The target is protein ApaG from Anaeromyxobacter dehalogenans.

Target sequence: MSTAVTEGIEVTVRSTFRPERSEPGRFLFSYSVRVVNQGEAPAQLVSRHWIIVDANGEREEVVGDGVVGQQPHLEPGEHFEYTSFCVLKTPHGSMRGTYRMVRDDGQAFDATIAPFPLVVPGSLN

Starting nanobody (VHH) binder, numbered sequentially along the chain: QLQLVESGGGLVQAGGSMRLSCAASRNIDLLLVGWHRQAPGKQRELVAKIFLDDINYADSVKGRFTISRDNTKNTVYLQMNSLKVEDTAVYYCAALDDRTNEPYWGQGTQVTVSS

Backbone model:
């Protein structure tokens, strides 16, 4: 689990190992994201940038428009939640990144996604 | 490439039920799959989506519609109960590969609810 606030945008992430969808050498984790606009101005999530690192130090990046096919526009006090997944070749690793947010006047900033672990229970020996 | 083909639409009276199917050309287990609809003169809106065991519904259909899938048949279903005239729309099956950010859409199936 991780949380960070950037320019009034709170990003909270929880990950869950999915053993029923995993096998040796292919470990699937779901992650649930909650984005809350705690600020005084609207903001739209327009793109994402994920940095994924496994236990071998191998790095993968995902850059794309929106999240789960959406570009949510959040008024002050509104939130958006979604779930997605990450597959690792190792039983542990981490994720972090940013969401590109755009204000109604066109100003942009990157909301931080603080690092969170992806861990198969018992794999950190 | 992924192809999606909807079926099951048609004309139904208010209060009735209908089941939509979306056949995929390959395995959809790790895709975010859902149903969208577009009523005349309105923007396309999400109706329901499913990823693994996580299911979300639009508020307007909660308790009346159920999304499900059968991974052995590469098929996603939308069971629509207690249908209302305002459910009249073209319903589209959609899938998203979140790793590549690549969306896929079916051609849609018409659902018409008469009073």
């Amino acid at each position: 689990m991780s949380t960070a606030v950037t320019e009034g945008i709170e990003v909270t992430v929880r990950s869950t190992f999915r053993p029923e969808r995993s096998e040796p050498g292919r470990f699937l984790f779901s992650y649930s994201v909650r984005v809350v606009n705690q600020g005084e101005a609207p903001a739209q999530l327009v793109s994402r940038h994920w940095i994924i690192v496994d236990a071998n130090g191998e790095r993968e990046e995902v850059v794309g428009d929106g999240v789960v096919g959406q570009q949510p526009h959040l008024e002050p006090g509104e939130h958006f939640e979604y779930t997605s997944f990450c597959v690792l070749k190792t039983p542990h690793g981490s994720m972090r990144g940013t969401y590109r947010m755009v204000r109604d006047d066109g100003q942009a900033f990157d909301a931080t996604i603080a690092p969170f672990p992806l861990v198969v229970p018992g794999s950190l020996n | 490439q992924l192809q999606l083909v909807e079926s099951g639409g048609g004309l139904v009276q208010a209060g009735g039920s209908m089941r939509l199917s979306c056949a995929a050309s390959r395995n959809i287990d790790l895709l975010l799959v859902g149903w969208h609809r577009q009523a005349p003169g309105k923007q396309r809106e999400l109706v329901a989506k499913i990823f693994l065991d996580d299911i979300n519904y639009a508020d307007s259909v909660k308790g009346r519609f159920t999304i499900s899938r059968d991974n052995t048949k590469n098929t996603v279903y939308l069971q629509m109960n207690s249908l209302k005239v305002e459910d009249t729309a073209v319903y589209y099956c959609a899938a998203l590969d979140d790793r590549t950010n690549e969306p896929y859409w079916g051609q849609g199936t018409q659902v018409t609810v008469s009073s």

All structures and binding changes described here are computed predictions, not measurements.

## Trial 1: Asp54Tyr

In simulations of the complex, the Asp54Tyr variant binds slightly more favorably than the starting design. In the binder's CDR2 loop, Asp54 hydrogen-bonds to target Thr83, whereas tyrosine packs against it. This suggests that the site needs neither the hydrogen bond nor the negative charge. The variant becomes the working design.

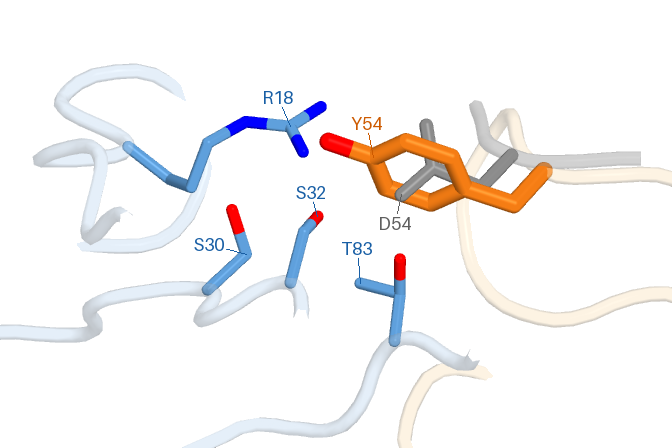
Asp54Tyr, with the old side chain in gray, the new one in orange, and target Arg18, Ser30, Ser32 and Thr83 in blue. Only one of the repeated predictions is pictured each time, with dashes for its possible hydrogen bonds; some don't hold up in repeat predictions, and the text doesn't count them.

## Trial 2: Asp98Tyr

The predicted affinity of the Asp98Tyr variant comes out far behind that of the working design. Asp98, in CDR3, forms a salt bridge and a backbone hydrogen bond with target Arg48. It also hydrogen-bonds to target Ser84 and the backbone of target Val68, against which it packs. With tyrosine, the binder cannot be placed reliably, probably because a large neutral ring cannot reproduce this polar network. Asp98 stays.

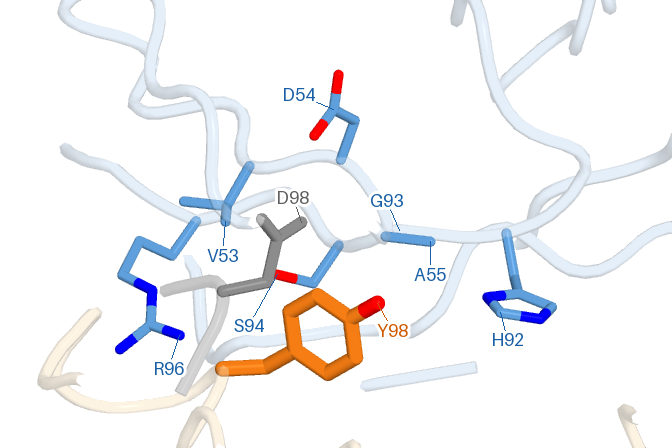
Asp98Tyr, with the old binder laid onto the new pose, near target Val53, Asp54, His92 and Arg96.

## Trial 3: Phe51Met

As I read the prediction, Phe51Met is a slight gain for binding. Phe51 in CDR2 lies against target Thr83, Ser84 and Phe85, and methionine keeps the Ser84 and Phe85 contacts. Binder Lys49 gains hydrogen bonds to target Gln70 and the Val68 backbone, and binder Leu52 reaches target Phe85, while binder Leu96 and Asp98 lose touch with Val68. A flexible side chain may let its neighbors settle differently. The edit is kept.

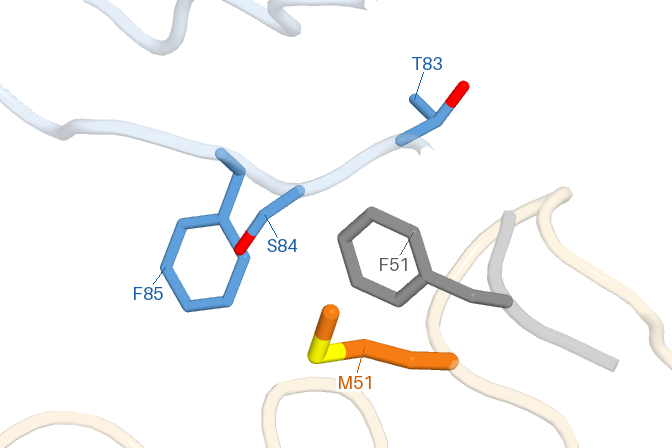
Phe51Met beside target Thr83, Ser84 and Phe85.

## Trial 4: Asp97Asn

With Asp97Asn, the binder's modelled hold on the target is essentially unchanged. Neither side chain at this CDR3 position makes lasting contact with the target, which may be why the charge matters little. Binder Asp98 and Asn101 gain hydrogen bonds to the target backbone at Val68 and Asp65, respectively, without evident benefit. The edit is set aside.

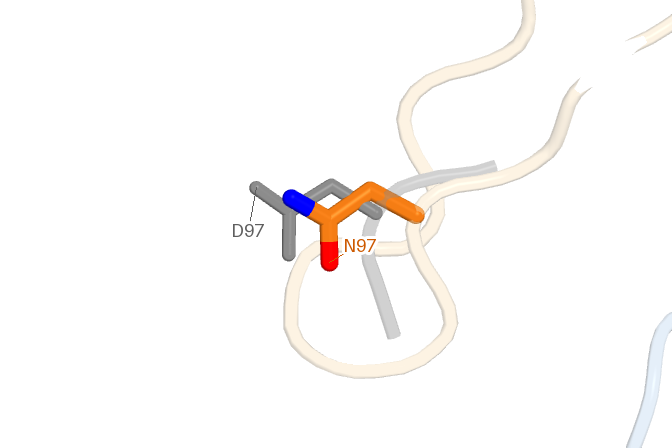
Asp97Asn, with no target residue close enough to be drawn.

## Trial 5: Leu32Val

In simulations, the Leu32Val variant binds about as favorably as the working design. Both side chains at this CDR1 position rest against target Val68, so the shorter one seems sufficient. Nearby contacts are traded: binder Leu96 and Asp98 regain Val68, while binder Lys49 loses its hydrogen bond there and binder Tyr54 its packing. Binder Leu52 also leaves target Phe85. The working design stays as it is.

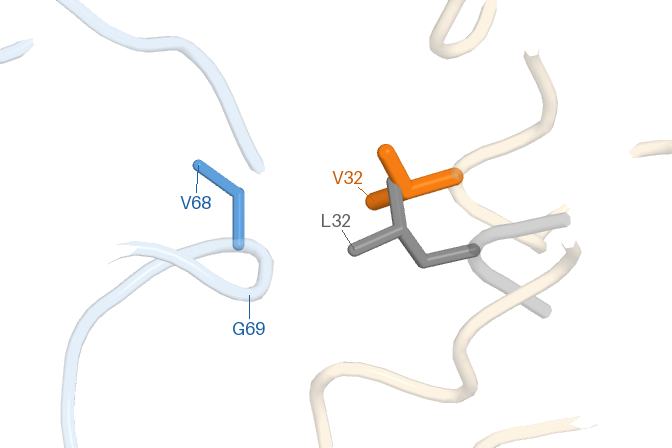
Leu32Val beside target Val68 and Gly69.

## Trial 6: Leu32Val+Asp53Glu+Leu96Phe

Set against the working design, the computed affinity of Leu32Val+Asp53Glu+Leu96Phe comes out behind. Binder Val32 still meets target Val68, and Glu53 in CDR2 preserves the aspartate's salt bridge to target Arg18. In CDR3, Leu96 only grazes target Gly69, whereas phenylalanine presses against both Val68 and Gly69. This trial alone cannot assign the loss to any one edit, and the combination is dropped.

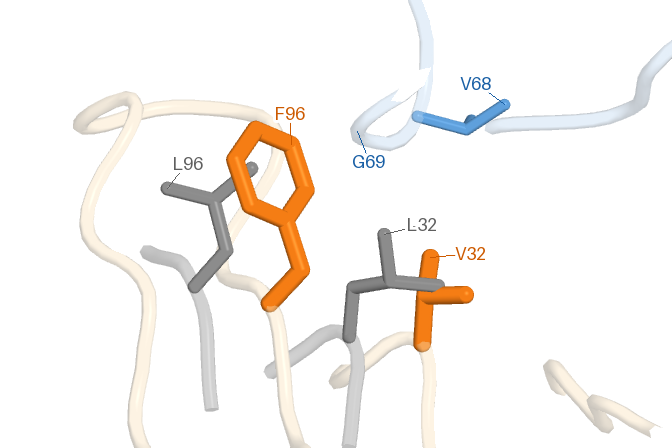
Leu32Val and Leu96Phe beside target Val68 and Gly69.

## Trial 7: Leu96Phe

On its own, Leu96Phe is a predicted loss for binding, enough to account for the previous result. The ring again covers target Val68 and Gly69, while binder Lys49, Leu52 and Tyr54 lose contacts. Those same contacts disappear harmlessly with Leu32Val, so they do not explain the loss. Perhaps a rigid ring fits poorly against this target loop, despite the added packing. Leu96 stays.

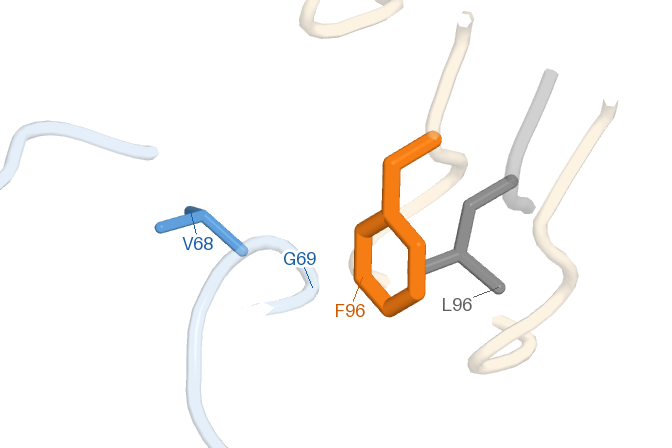
Leu96Phe beside target Val68 and Gly69.

## Trial 8: Leu32Val+Tyr54Ser+Asp97Asn

With Leu32Val+Tyr54Ser+Asp97Asn, the binder's predicted hold tightens. Binder Tyr54 lies across target Val68, Tyr82 and Thr83, whereas serine only brushes Thr83. Binder Val32 keeps its contact with Val68, Asn97 makes no steady target contact, and binder Leu96 and Asp98 both regain Val68.

Leu32Val and Asp97Asn are each neutral alone, but Tyr54Ser is not tested alone, so the gain belongs to the combination. Smaller side chains may let CDR3 sit better against the target. All three edits enter the working design.

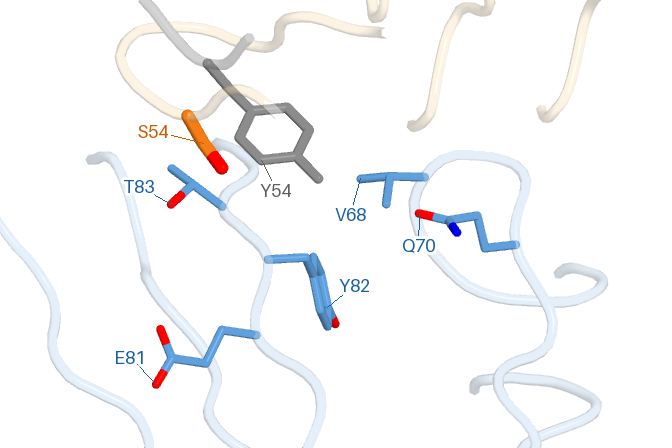
Tyr54Ser among target Val68, Gln70, Glu81, Tyr82 and Thr83.

## Trial 9: Arg99Ile

In the simulated complex, the Arg99Ile variant binds about as well as the working design. Arg99 in CDR3 leans on target Phe85, and isoleucine does likewise. Although the arginine pairs with target Glu60 in the starting design, nonpolar contact seems to be enough here. The edit is not carried forward.

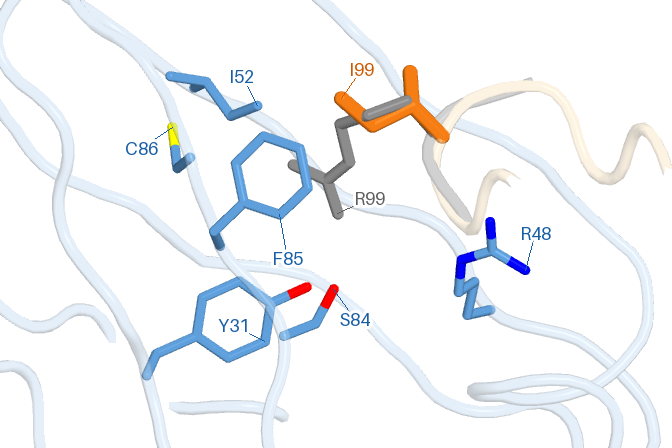
Arg99Ile near target Tyr31, Arg48, Ile52 and Phe85.

## Trial 10: Leu30Tyr+Asn56His+Asn101Gln

The expected affinity of Leu30Tyr+Asn56His+Asn101Gln falls far behind that of the working design. Before the edits, Leu30 in CDR1 nestles against target Leu28 and Phe85, Asn56 in CDR2 skims target Glu81, and Asn101 in CDR3 hydrogen-bonds to target Arg48 and the Asp65 backbone. The variant has no dependable pose. Crowded hydrophobic packing or displaced hydrogen bonds could be responsible, but the causes cannot be separated. None of the edits is kept.

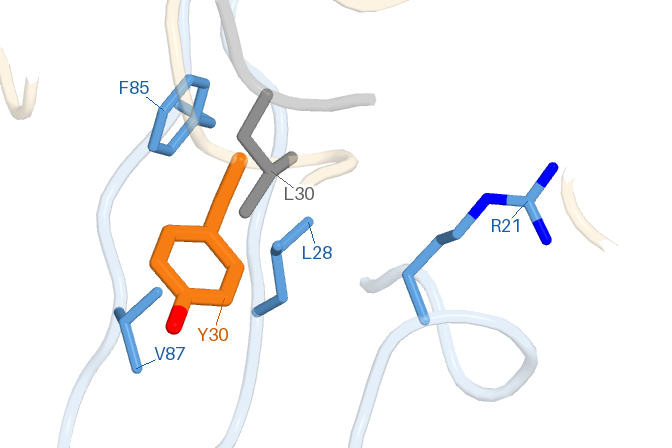
Leu30Tyr near target Arg21, Leu28, Phe85 and Val87.

## Trial 11: Asp98Tyr

The way I see the prediction, Asp98Tyr is a large loss for binding in this working design too. The aspartate still ties together target Arg48, Val68 and Ser84, and tyrosine again leaves the binder's placement uncertain. The edits adopted since its first test apparently do nothing to relieve the dependence on this network. Asp98 is retained.

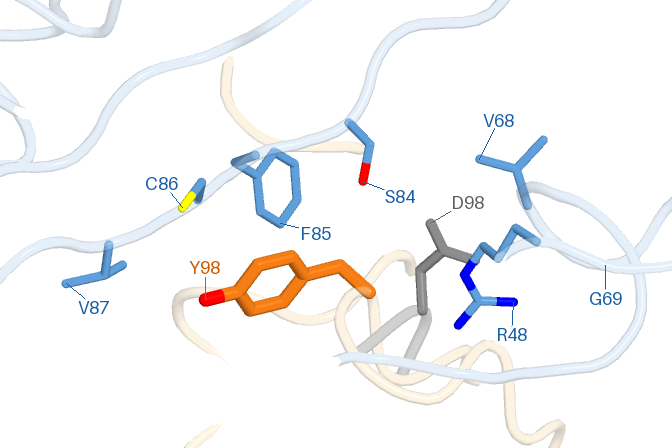
Asp98Tyr near target Arg48, Val68, Ser84 and Phe85.

## Trial 12: Asp53Glu

With Asp53Glu, the modelled grip on the target tightens slightly. Binder Asp53 forms a salt bridge with target Arg18, while glutamate reaches both Arg18 and Arg21. Its extra methylene plausibly places the same charge better along this basic target loop. The edit, earlier discarded as part of a combination, joins the working design.

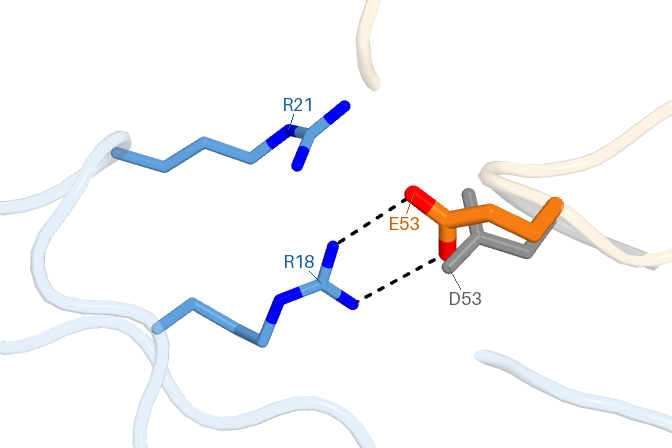
Asp53Glu beside target Arg18 and Arg21.

## Trial 13: Pro103Thr

In simulations, the Pro103Thr variant binds slightly more favorably than the working design. Neither residue at this CDR3 position touches the target consistently, so contacts do not explain the gain. Replacing proline may give the loop's backbone useful freedom, though that is a guess. The edit is kept.

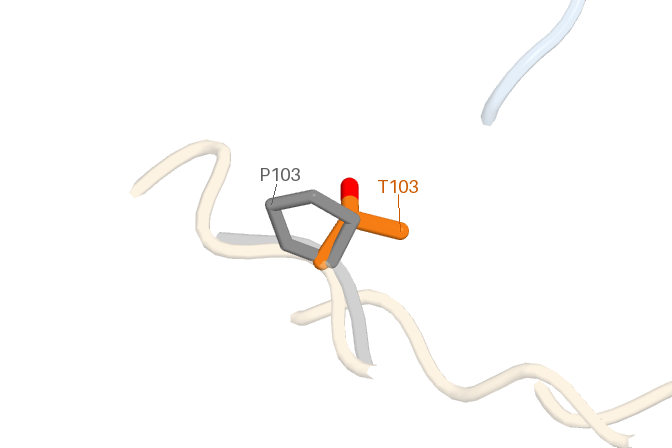
Pro103Thr, with no target residue near enough to be shown.

## Trial 14: Asp98Asn

The predicted affinity of the Asp98Asn variant comes out far behind that of the working design. Asparagine is nearly the same size as aspartate and still hydrogen-bonds to target Arg48, Ser84 and the Val68 backbone, but it cannot form the salt bridge with Arg48. Binder Arg99 also shifts from target Phe85 to Val62. So large a loss from so similar a shape points to the negative charge as the key property. Asp98 stays.

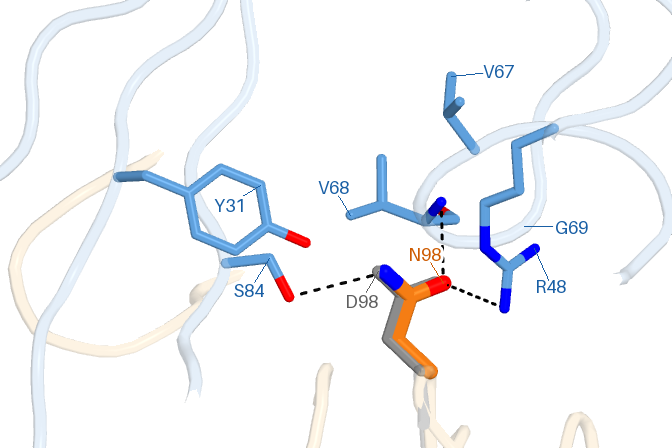
Asp98Asn among target Tyr31, Arg48, Val68 and Ser84.

## Trial 15: Val32Trp

I read Val32Trp as a large predicted loss for binding. Tryptophan keeps the valine's contact with target Val68, packs against target Thr83 and hydrogen-bonds to its backbone. However, binder Asp98 stops packing against Val68, and binder Asn101 loses a hydrogen bond to the backbone of target Val63. Since leucine and valine are both tolerated, the bulky indole probably disturbs the seating of CDR3. The edit is dropped.

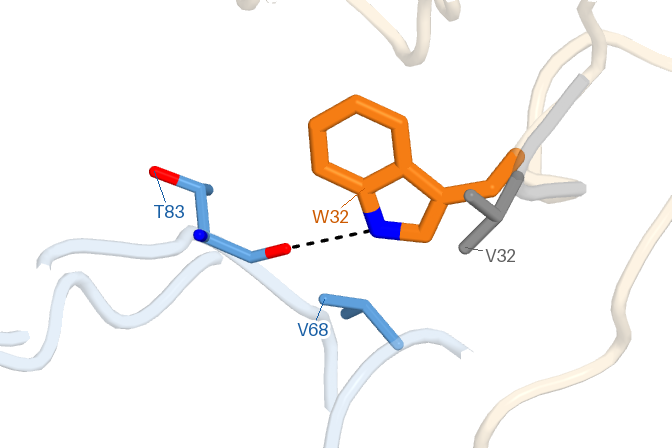
Val32Trp beside target Val68 and Thr83.

## What the target wants

The best design carries Leu32Val+Phe51Met+Asp53Glu+Asp54Ser+Asp97Asn+Pro103Thr. It is predicted to bind far better than the starting design, with a confidently modelled interface.

Final sequence: QLQLVESGGGLVQAGGSMRLSCAASRNIDLLVVGWHRQAPGKQRELVAKIMLESINYADSVKGRFTISRDNTKNTVYLQMNSLKVEDTAVYYCAALNDRTNETYWGQGTQVTVSS

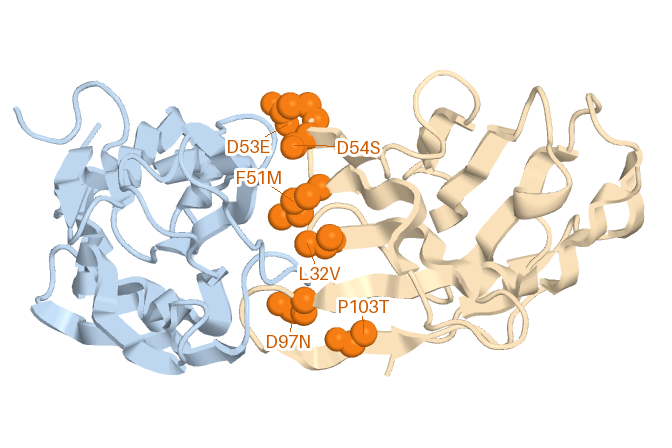
The final complex, with the target in pale blue, the binder in pale orange and the side chains that differ from the start as orange spheres.

Above all, the predictions favor a small, negatively charged side chain at binder position 98, where aspartate engages target Arg48, Ser84 and Val68. An acid also suits binder position 53, with glutamate slightly preferred, although the final model shows its salt bridge only to target Arg18. Further polar links run from binder Asp29 to target Arg21, binder Lys49 to target Gln70, and binder Asn101 to target Arg48, though none of these positions is edited alone.

For packing, the predictions favor nonpolar side chains of modest size: valine or leucine at binder position 32 and leucine at 96 against target Val68, and methionine at 51 against target Ser84 and Phe85. Binder Leu30 covers target Leu28 and Phe85. Small, neutral serine suits binder position 54, at least alongside Val32 and Asn97, while position 99 accepts arginine or isoleucine.

The changes to avoid are removing the charge at binder position 98 and placing large aromatic rings at 32, 96 or 98. Around target Val68, such rings weaken predicted binding even when they add contacts.